Mutations in a minibinder designed against ribosomal protein bL9

The target was large ribosomal subunit protein bL9 from Candidatus Vogelbacteria, possibly a single domain of it: MKVVLMQDVAKLGKKYEEKEVAAGYARNFLLPRGKAVMPGIMPEAKLTNLREKHLAGFSKQKEALKLAIEALPTKSISLMAKANEEGHLFAGVGKGDIAEALKAQYNLDVDLELIHLGKALKTTGIHEVEIGEGSKVEVIIEAES

The starting design was a 73-residue minibinder: HNSPEEEEEIQRFIQFIIQVIIQALQYIEQNGADEKEIRKLLRQIVELAKKGTLEGIEEAKKLVEELIAILNQ

Computed backbone of the complex, before any changes:
């Protein structure tokens, strides 16, 4: 069954991509939750335009991020988080927290889709995180007293 | 070795350079004109900025002024 994704879906595809999926998966999970739509519901010209805008936006963000991160004297951001005595965070640091730190510290707006983080960061210390395409930033998490 | 005041100035300029990079790339996308000159200036600015020194920032400021003039023509 063909569907058009309305958001990124892990292990399936990117926003606005047309994907073939199991009919039960579409009917019981993707469609009812608004994670996808049927291809014929939206005019093809509108869908093509949305795809082009989406792809162009990410391509330009990737280039801008590469140059911006290269311009940094130290490719790092610092965050404070509540941790126990062993350095385990009470609440994980996710893509949203990283994006907020990049904005606050460098005035850099980064779309969450360009922050490559599989699971939230759960410990203090230095973590390497890929942003955009091949750019890496050290995320330094320190314990909040 | 930078003083706290020098480090603050460098940090503010890095934030400004990031916005200039974004605007320069948008200009190239929208107009296509002057792309080679703009990319040359961006490369030079980035190489100076990443040094993290006041001297590098002072040289980069001159190149940023040239770049802004192109973007506003």
């Amino acid at each position: 069954m063909k569907v058009v994704l309305m958001q990124d879906v892990a292990k399936l595809g990117k926003k606005y991509e047309e994907k073939e999926v199991a009919a039960g998966y579409a009917r019981n999970f993707l469609l009812p939750r608004g994670k996808a739509v049927m291809p014929g519901i939206m005019p093809e010209a509108k869908l093509t335009n949305l795809r082009e805008k989406h792809l162009a936006g990410f391509s330009k963000q990737k280039e801008a991020l590469k140059l911006a991160i290269e311009a940094l004297p130290t490719k790092s951001i610092s965050l404070m988080a509540k941790a126990n005595e062993e350095g385990h965070l009470f609440a994980g640091v996710g893509k949203g927290d990283i994006a907020e730190a990049l904005k606050a510290q460098y005035n850099l707006d980064v779309d969450l889709e360009l922050i490559h983080l599989g699971k939230a960061l759960k410990t203090t210390g230095i973590h390497e995180v890929e942003i955009g395409e091949g750019s890496k930033v050290e995320v330094i998490i320190e314990a909040e007293s | 070795h930078n003083s706290p005041e020098e480090e603050e100035e460098i940090q503010r300029f890095i934030q400004f350079i990031i916005q200039v990079i974004i605007q320069a790339l948008q200009y190239i996308e929208q107009n296509g004109a002057d792309e080679k000159e703009i990319r040359k200036l961006l490369r030079q600015i980035v190489e100076l900025a990443k040094k993290g020194t006041l001297e590098g920032i002072e040289e980069a400021k001159k190149l940023v002024e040239e770049l802004i003039a192109i973007l506003n023509q």

The site comprised a helical stretch of the target from Ala56 to Ala71, the adjoining loop residues Leu72 and Pro73, and a second segment running from a helix end (Lys103 to Tyr106) into a loop (Asn107 to Asp109). The binder faced it with its first two helices. All structures and binding outcomes here were computed, and none came from an assay. Each trial was built on and compared with the baseline, the best design up to that point.

Trial 1 swapped in I21L, E47D and A49I, and the binder ended up far weaker in the prediction. In the baseline, Ile21 of helix 1 rested against target Leu67, while on helix 2 Glu47 lay near the like-charged target Glu70 and Ala49 grazed target Ala71 and Pro73. The variant could not be placed reliably on the target, so its contacts were unknown. Crowding by the bulkier Ile49 or a poor fit of Leu21 was conceivable, but no single mutation could be blamed. All three were discarded.

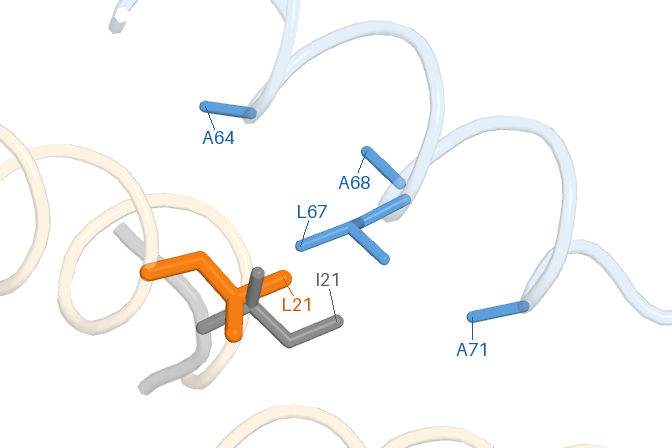
Close-up of I21L with target Ala64, Leu67, Ala68 and Ala71, showing the old side chain in gray, the new one in orange and target residues in blue. Here and below, any dashes link polar atoms that lie close in one sampled model; only those that persist from model to model count as bonds in the text.

For the Q15R variant in trial 2, the interface was predicted to bind far better. Gln15, on binder helix 1, had hydrogen-bonded to the backbone of target Gln105 and leaned against Tyr106 and Asn107. Arg15 gave up that bond and lay along all three residues. The longer side chain may have covered the end of this target helix more fully, although the modest change in contacts did not fully explain so large a gain. Q15R entered the baseline.

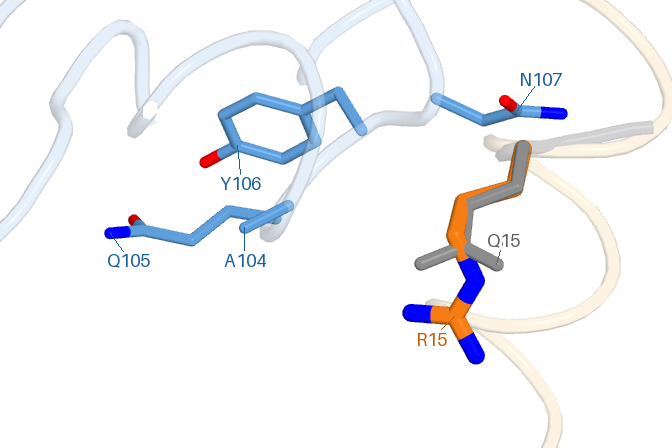
Close-up of Q15R with target Ala104, Gln105, Tyr106 and Asn107.

In trial 3, the variant carrying I18V, L25M and A49T was expected to bind more tightly than the baseline. On binder helix 1, the smaller Val18 kept target Ala68 and Leu108 but lost Tyr106, and the flexible Met25 added target Leu67 to its predecessor's contacts with Glu63 and Ala64. On helix 2, Thr49 settled against target Ala71, which alanine had only brushed. Binder Gln19 also came to rest against target Asn107, while binder Arg39 approached the like-charged target Lys60. A closer fit to the nonpolar surface was a plausible cause, but the credit could not be divided. All three mutations were carried forward.

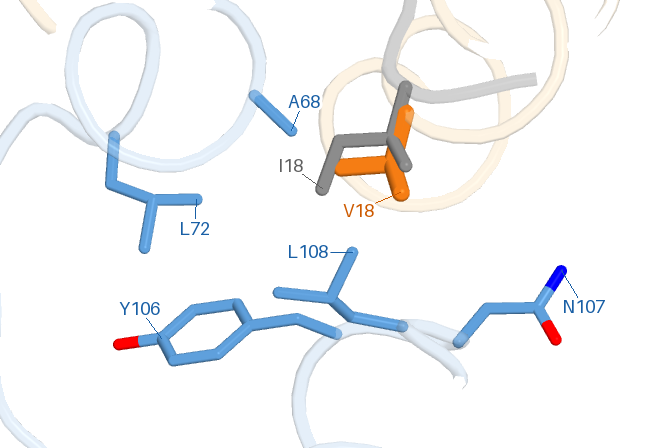
Close-up of I18V with target Ala68, Leu72, Tyr106, Asn107 and Leu108.

Swapping in M25R, L42H and R43K in trial 4 left a much weaker predicted binder. Binder Met25 had covered target Glu63, Ala64 and Leu67. On helix 2, Leu42 had lightly touched target Leu67, and Arg43 had formed a salt bridge with target Glu70. No dependable bound arrangement emerged for the variant. Placing charged and polar groups beside Leu67 may have been costly, as may the altered geometry of the salt bridge, but these effects could not be separated. The baseline was retained.

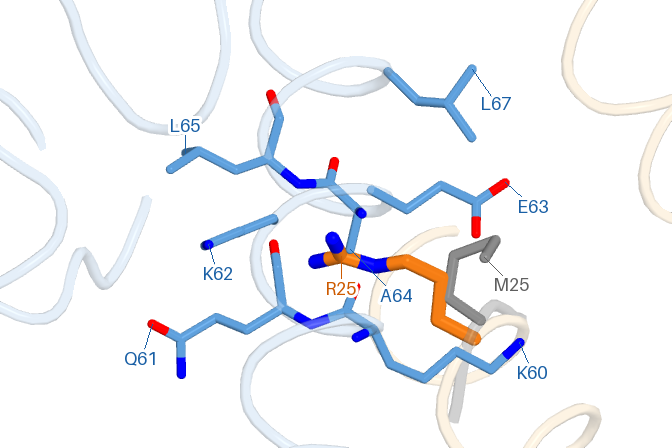
Close-up of M25R, with the variant laid onto the earlier design's pose, alongside target residues Lys60 to Leu65 and Leu67.

For the I22Q variant in trial 5, the modelled interface bound better. Ile22, on binder helix 1, had made only glancing contact with target Ala64 and Leu108. Gln22 lay against target Leu108 and Asp109 and hydrogen-bonded to the Asp109 backbone. Nearby, the backbone of binder Arg15 gained a hydrogen bond to target Asn107, and binder Gln19 gained one to Asp109. Binder Ile21 picked up target Ala64, although Met25 lost target Leu67. A long side chain with an amide tip apparently suited the exposed polar groups of this loop. I22Q joined the baseline.

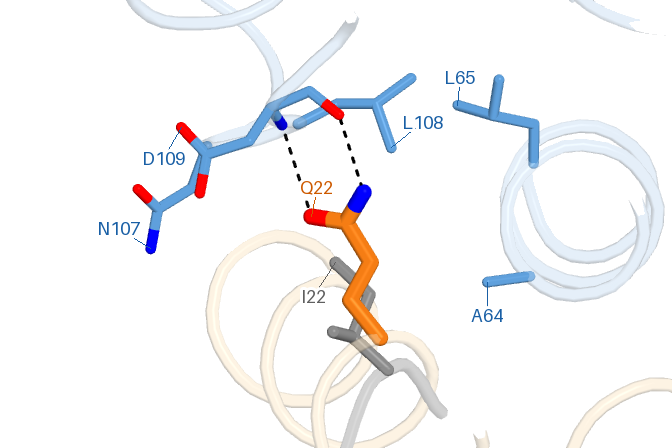
Close-up of I22Q with target Ala64, Leu65, Asn107, Leu108 and Asp109.

The Q22T variant of trial 6 was expected to bind less tightly than the baseline. Binder Thr22 lost glutamine's contacts with target Leu108 and Asp109 and merely skimmed Ala64. The hydrogen bonds from the binder's Arg15 backbone and Gln19 to the same loop also disappeared, and a new one from binder Glu29 to the backbone of target Gly57 did not compensate. Threonine is polar but, like isoleucine, branches close to the backbone, so reach seemed to matter along with polarity. Gln22 was kept.

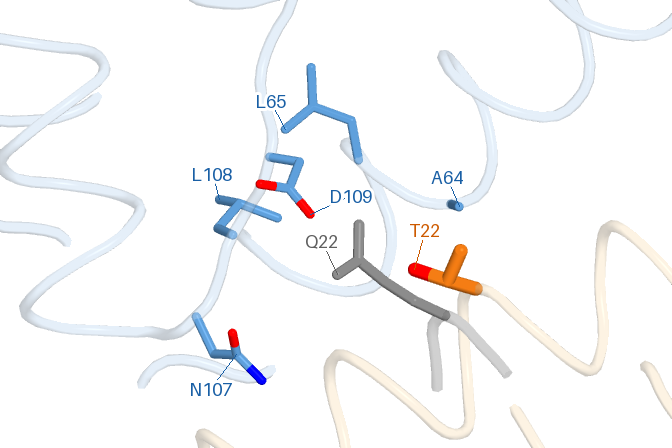
Close-up of Q22T with target Ala64, Leu65, Asn107, Leu108 and Asp109.

With I14W swapped in for trial 7, the binder ended up weaker by prediction. Ile14, on binder helix 1, had spanned target Pro73 and Tyr106, whereas Trp14 touched only Pro73. Binder Arg15 also lost target Tyr106, Thr49 lost target Ala71, and Lys50 no longer lay against target Glu70. These scattered losses suggested that the large indole ring shifted both binder helices from their seating. The mutation was dropped.

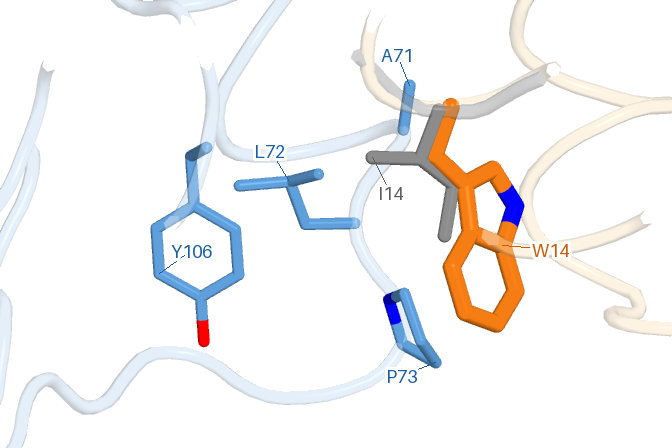
Close-up of I14W with target Ala71, Leu72, Pro73 and Tyr106.

For the K50H variant in trial 8, predicted binding was about the same as for the baseline. Lys50, on binder helix 2, had rested on target Glu70 and Ala71 and formed a salt bridge with Glu70. His50 instead hydrogen-bonded to the backbone of target Glu70 and Leu72, made a backbone-to-backbone bond with Ala71, and touched Ala71 and Pro73. The like-charge approach of binder Glu47 to target Glu70 also vanished. These changes probably offset the lost salt bridge, and Lys50 stayed.

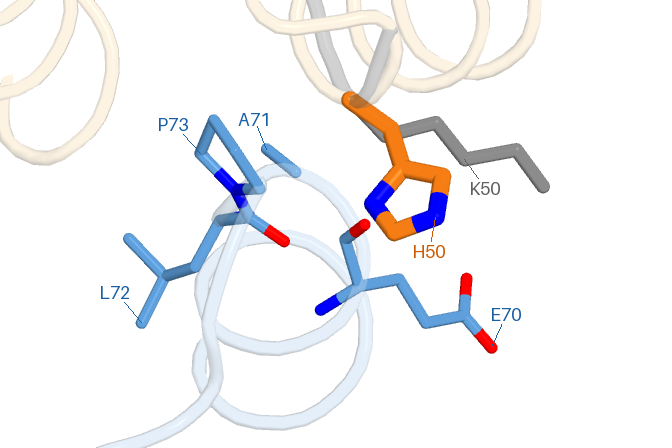
Close-up of K50H with target Glu70, Ala71, Leu72 and Pro73.

The E5A variant of trial 9 was expected to bind about as well as the baseline. Position 5 lay near the start of binder helix 1, and neither glutamate nor alanine made lasting contact with the target. Removing this charge therefore seemed immaterial to the interface, and the mutation was not adopted.

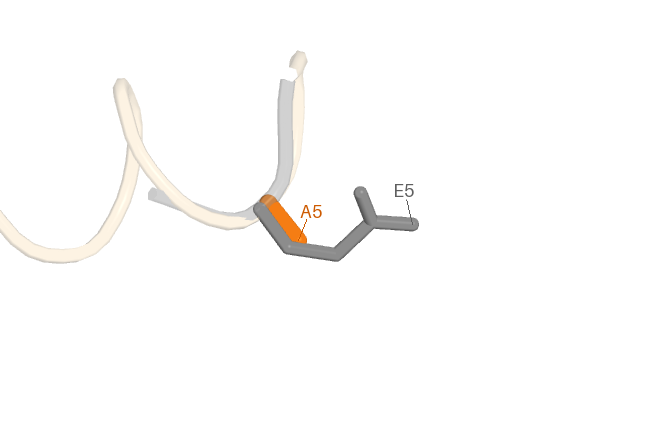
Close-up of E5A, with no target residue near enough to be drawn.

Trial 10 swapped in V46N and yielded a weaker predicted binder. Val46, on binder helix 2, had nestled against target Leu67, Glu70 and Ala71. Asn46 hydrogen-bonded to the Leu67 backbone but stayed nestled only against Ala71. Binder Lys50 lost its contact and salt bridge with target Glu70, while binder Glu47 no longer lay near that like charge. The new hydrogen bond apparently did not repay the loss of nonpolar contact and the disturbance nearby. Val46 was retained.

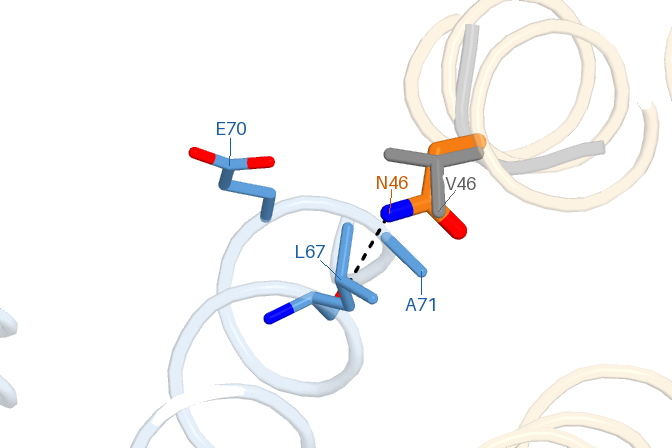
Close-up of V46N with target Leu67, Glu70 and Ala71.

For the R15Y variant in trial 11, the computed interface bound about equally well. In this baseline, binder Arg15 hydrogen-bonded to the backbone of target Ala104 and lay against Tyr106 and Asn107. Tyr15 lost the Ala104 bond, added contact with target Gln105, and preserved the rest, including the bond from its own backbone to Asn107. Since a neutral ring could stand in for arginine, the earlier gain over glutamine probably reflected size and surface coverage more than charge. Arg15 remained.

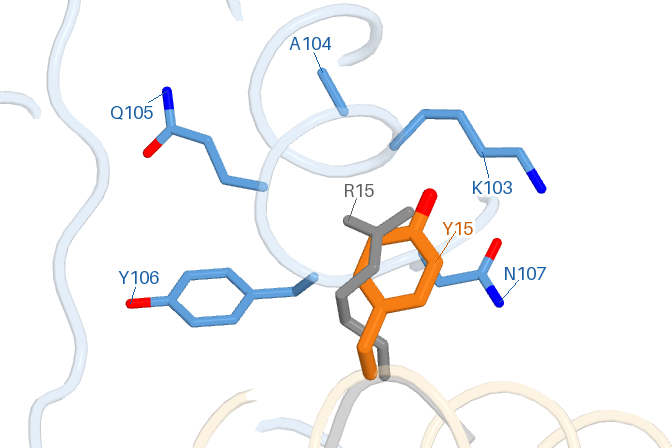
Close-up of R15Y with target Lys103, Ala104, Gln105, Tyr106 and Asn107.

In trial 12, the I17V variant was expected to hold the target about as tightly as the baseline. Ile17, on binder helix 1, had no persistent target contact, and Val17 only grazed target Ala71. Binder Gln19 lost its interactions with target Asn107 and Asp109, while binder Gln22 gained a hydrogen bond to the Asn107 backbone. The two glutamines thus appeared able to share the work of holding this loop. Ile17 was kept.

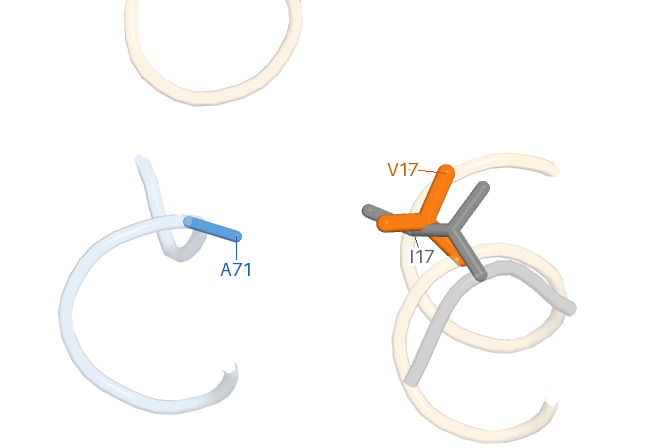
Close-up of I17V with target Ala71.

Swapping in M25Y in trial 13 left predicted binding essentially unchanged. Methionine and tyrosine at this helix 1 position both lay against target Lys60, Glu63 and Ala64. Binder Glu35 gained a salt bridge with target Lys60, while binder Thr49 and Lys50 no longer rested on target Ala71. The position evidently had room for a ring, and the gain and losses elsewhere may have cancelled. Met25 stayed.

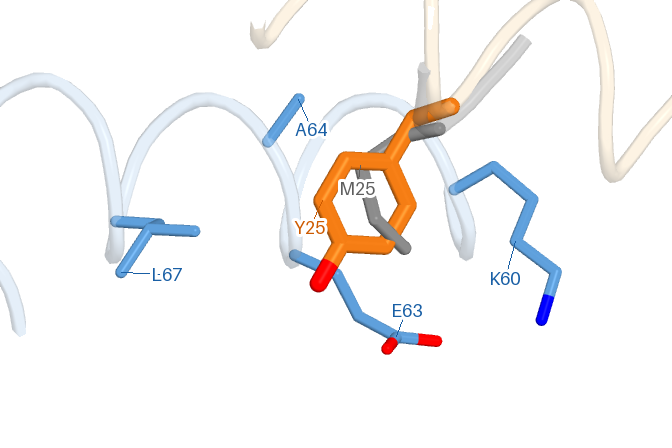
Close-up of M25Y with target Lys60, Glu63, Ala64 and Leu67.

For the E29I variant in trial 14, the interface was predicted to bind worse. Glu29, late in binder helix 1, had lain against target Lys60, and Ile29 touched both Lys60 and Gly57. However, the backbone of binder Arg15 lost its hydrogen bond to target Asn107, and binder Gln22 lost target Leu108. Removing a negative charge beside the lysine may have cost some attraction, although no salt bridge had been seen between them, or the branched side chain may have nudged the helix. The mutation was discarded.

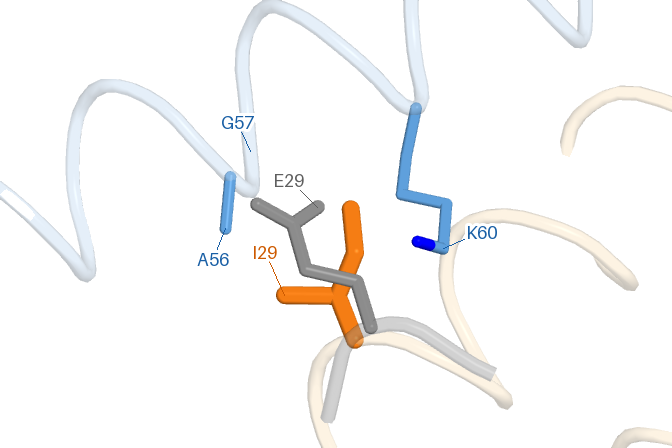
Close-up of E29I with target Ala56, Gly57 and Lys60.

The G32P variant of trial 15 was expected to bind much as the baseline did. Position 32 sat in the loop between binder helices 1 and 2, and neither residue engaged the target consistently. Proline restricts the backbone far more than glycine, but this had no evident effect on the interface. Gly32 was retained.

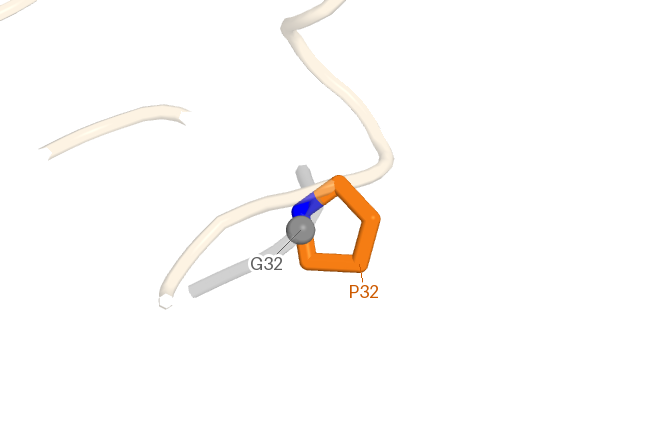
Close-up of G32P, with no target residue near enough to be drawn.

With E29D swapped in for trial 16, the binder ended up on a par with the baseline in predicted strength. Binder Asp29 lay against target Lys60 as glutamate had, and binder Met25 regained target Leu67. Set beside the isoleucine result, this suggested that an acidic or at least polar group mattered more here than side-chain length. Glu29 was kept.

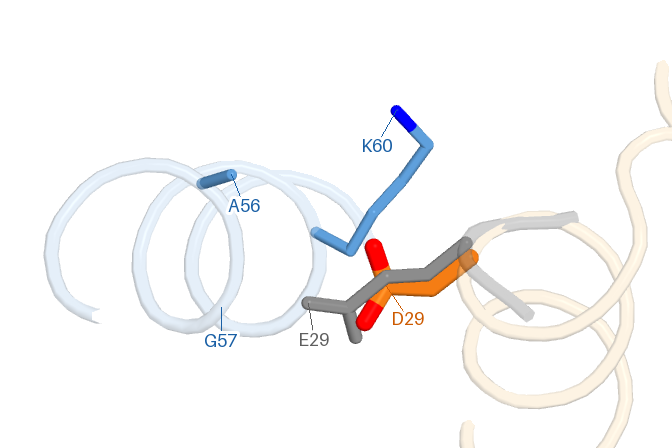
Close-up of E29D with target Ala56, Gly57 and Lys60.

The best design overall was the one from trial 5, carrying Q15R, I18V, I22Q, L25M and A49T. Its interface was modelled with confidence, and it was predicted to bind far better than the starting design. Its sequence was: HNSPEEEEEIQRFIRFIVQVIQQAMQYIEQNGADEKEIRKLLRQIVELTKKGTLEGIEEAKKLVEELIAILNQ

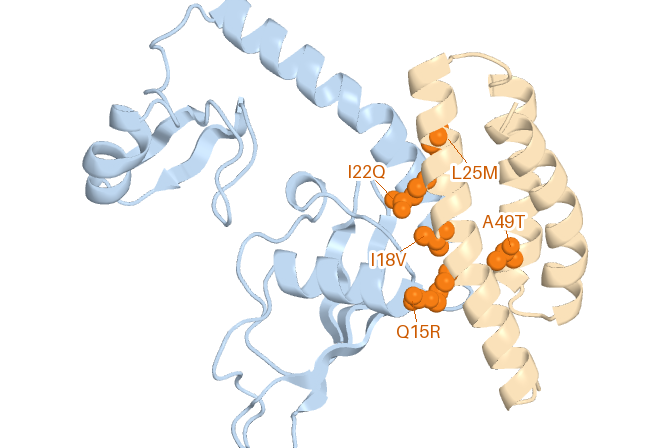
The whole final complex, with the target in pale blue, the binder in pale orange and the side chains that differ from the start as orange spheres.

Taken together, the predictions favored a nonpolar center with longer, mostly polar side chains around it. Binder Ile14, Val18, Ile21, Leu42 and Val46 covered the surface formed by target Ala64, Leu67, Ala68, Ala71, Pro73, Tyr106 and Leu108, flanked by Thr49 and by methionine or tyrosine at position 25. Along the target segment from Ala104 to Asp109, the clearest preferences were for a large side chain at binder position 15, arginine or tyrosine, and for glutamine at 22, accompanied by Gln19. An acidic residue at 29 suited target Lys60. Binder Arg39 paired with target Glu63, and Arg43 and Lys50 with target Glu70, although the arginines were never tested alone and histidine served equally at 50. The substitutions tried at 5, 17 and 32 made little difference.

The predictions argued against tryptophan at binder position 14, isoleucine or threonine at 22, isoleucine at 29 and asparagine at 46. They strongly disfavored I21L with E47D and A49I, and M25R with L42H and R43K, without identifying which members of those combinations were responsible.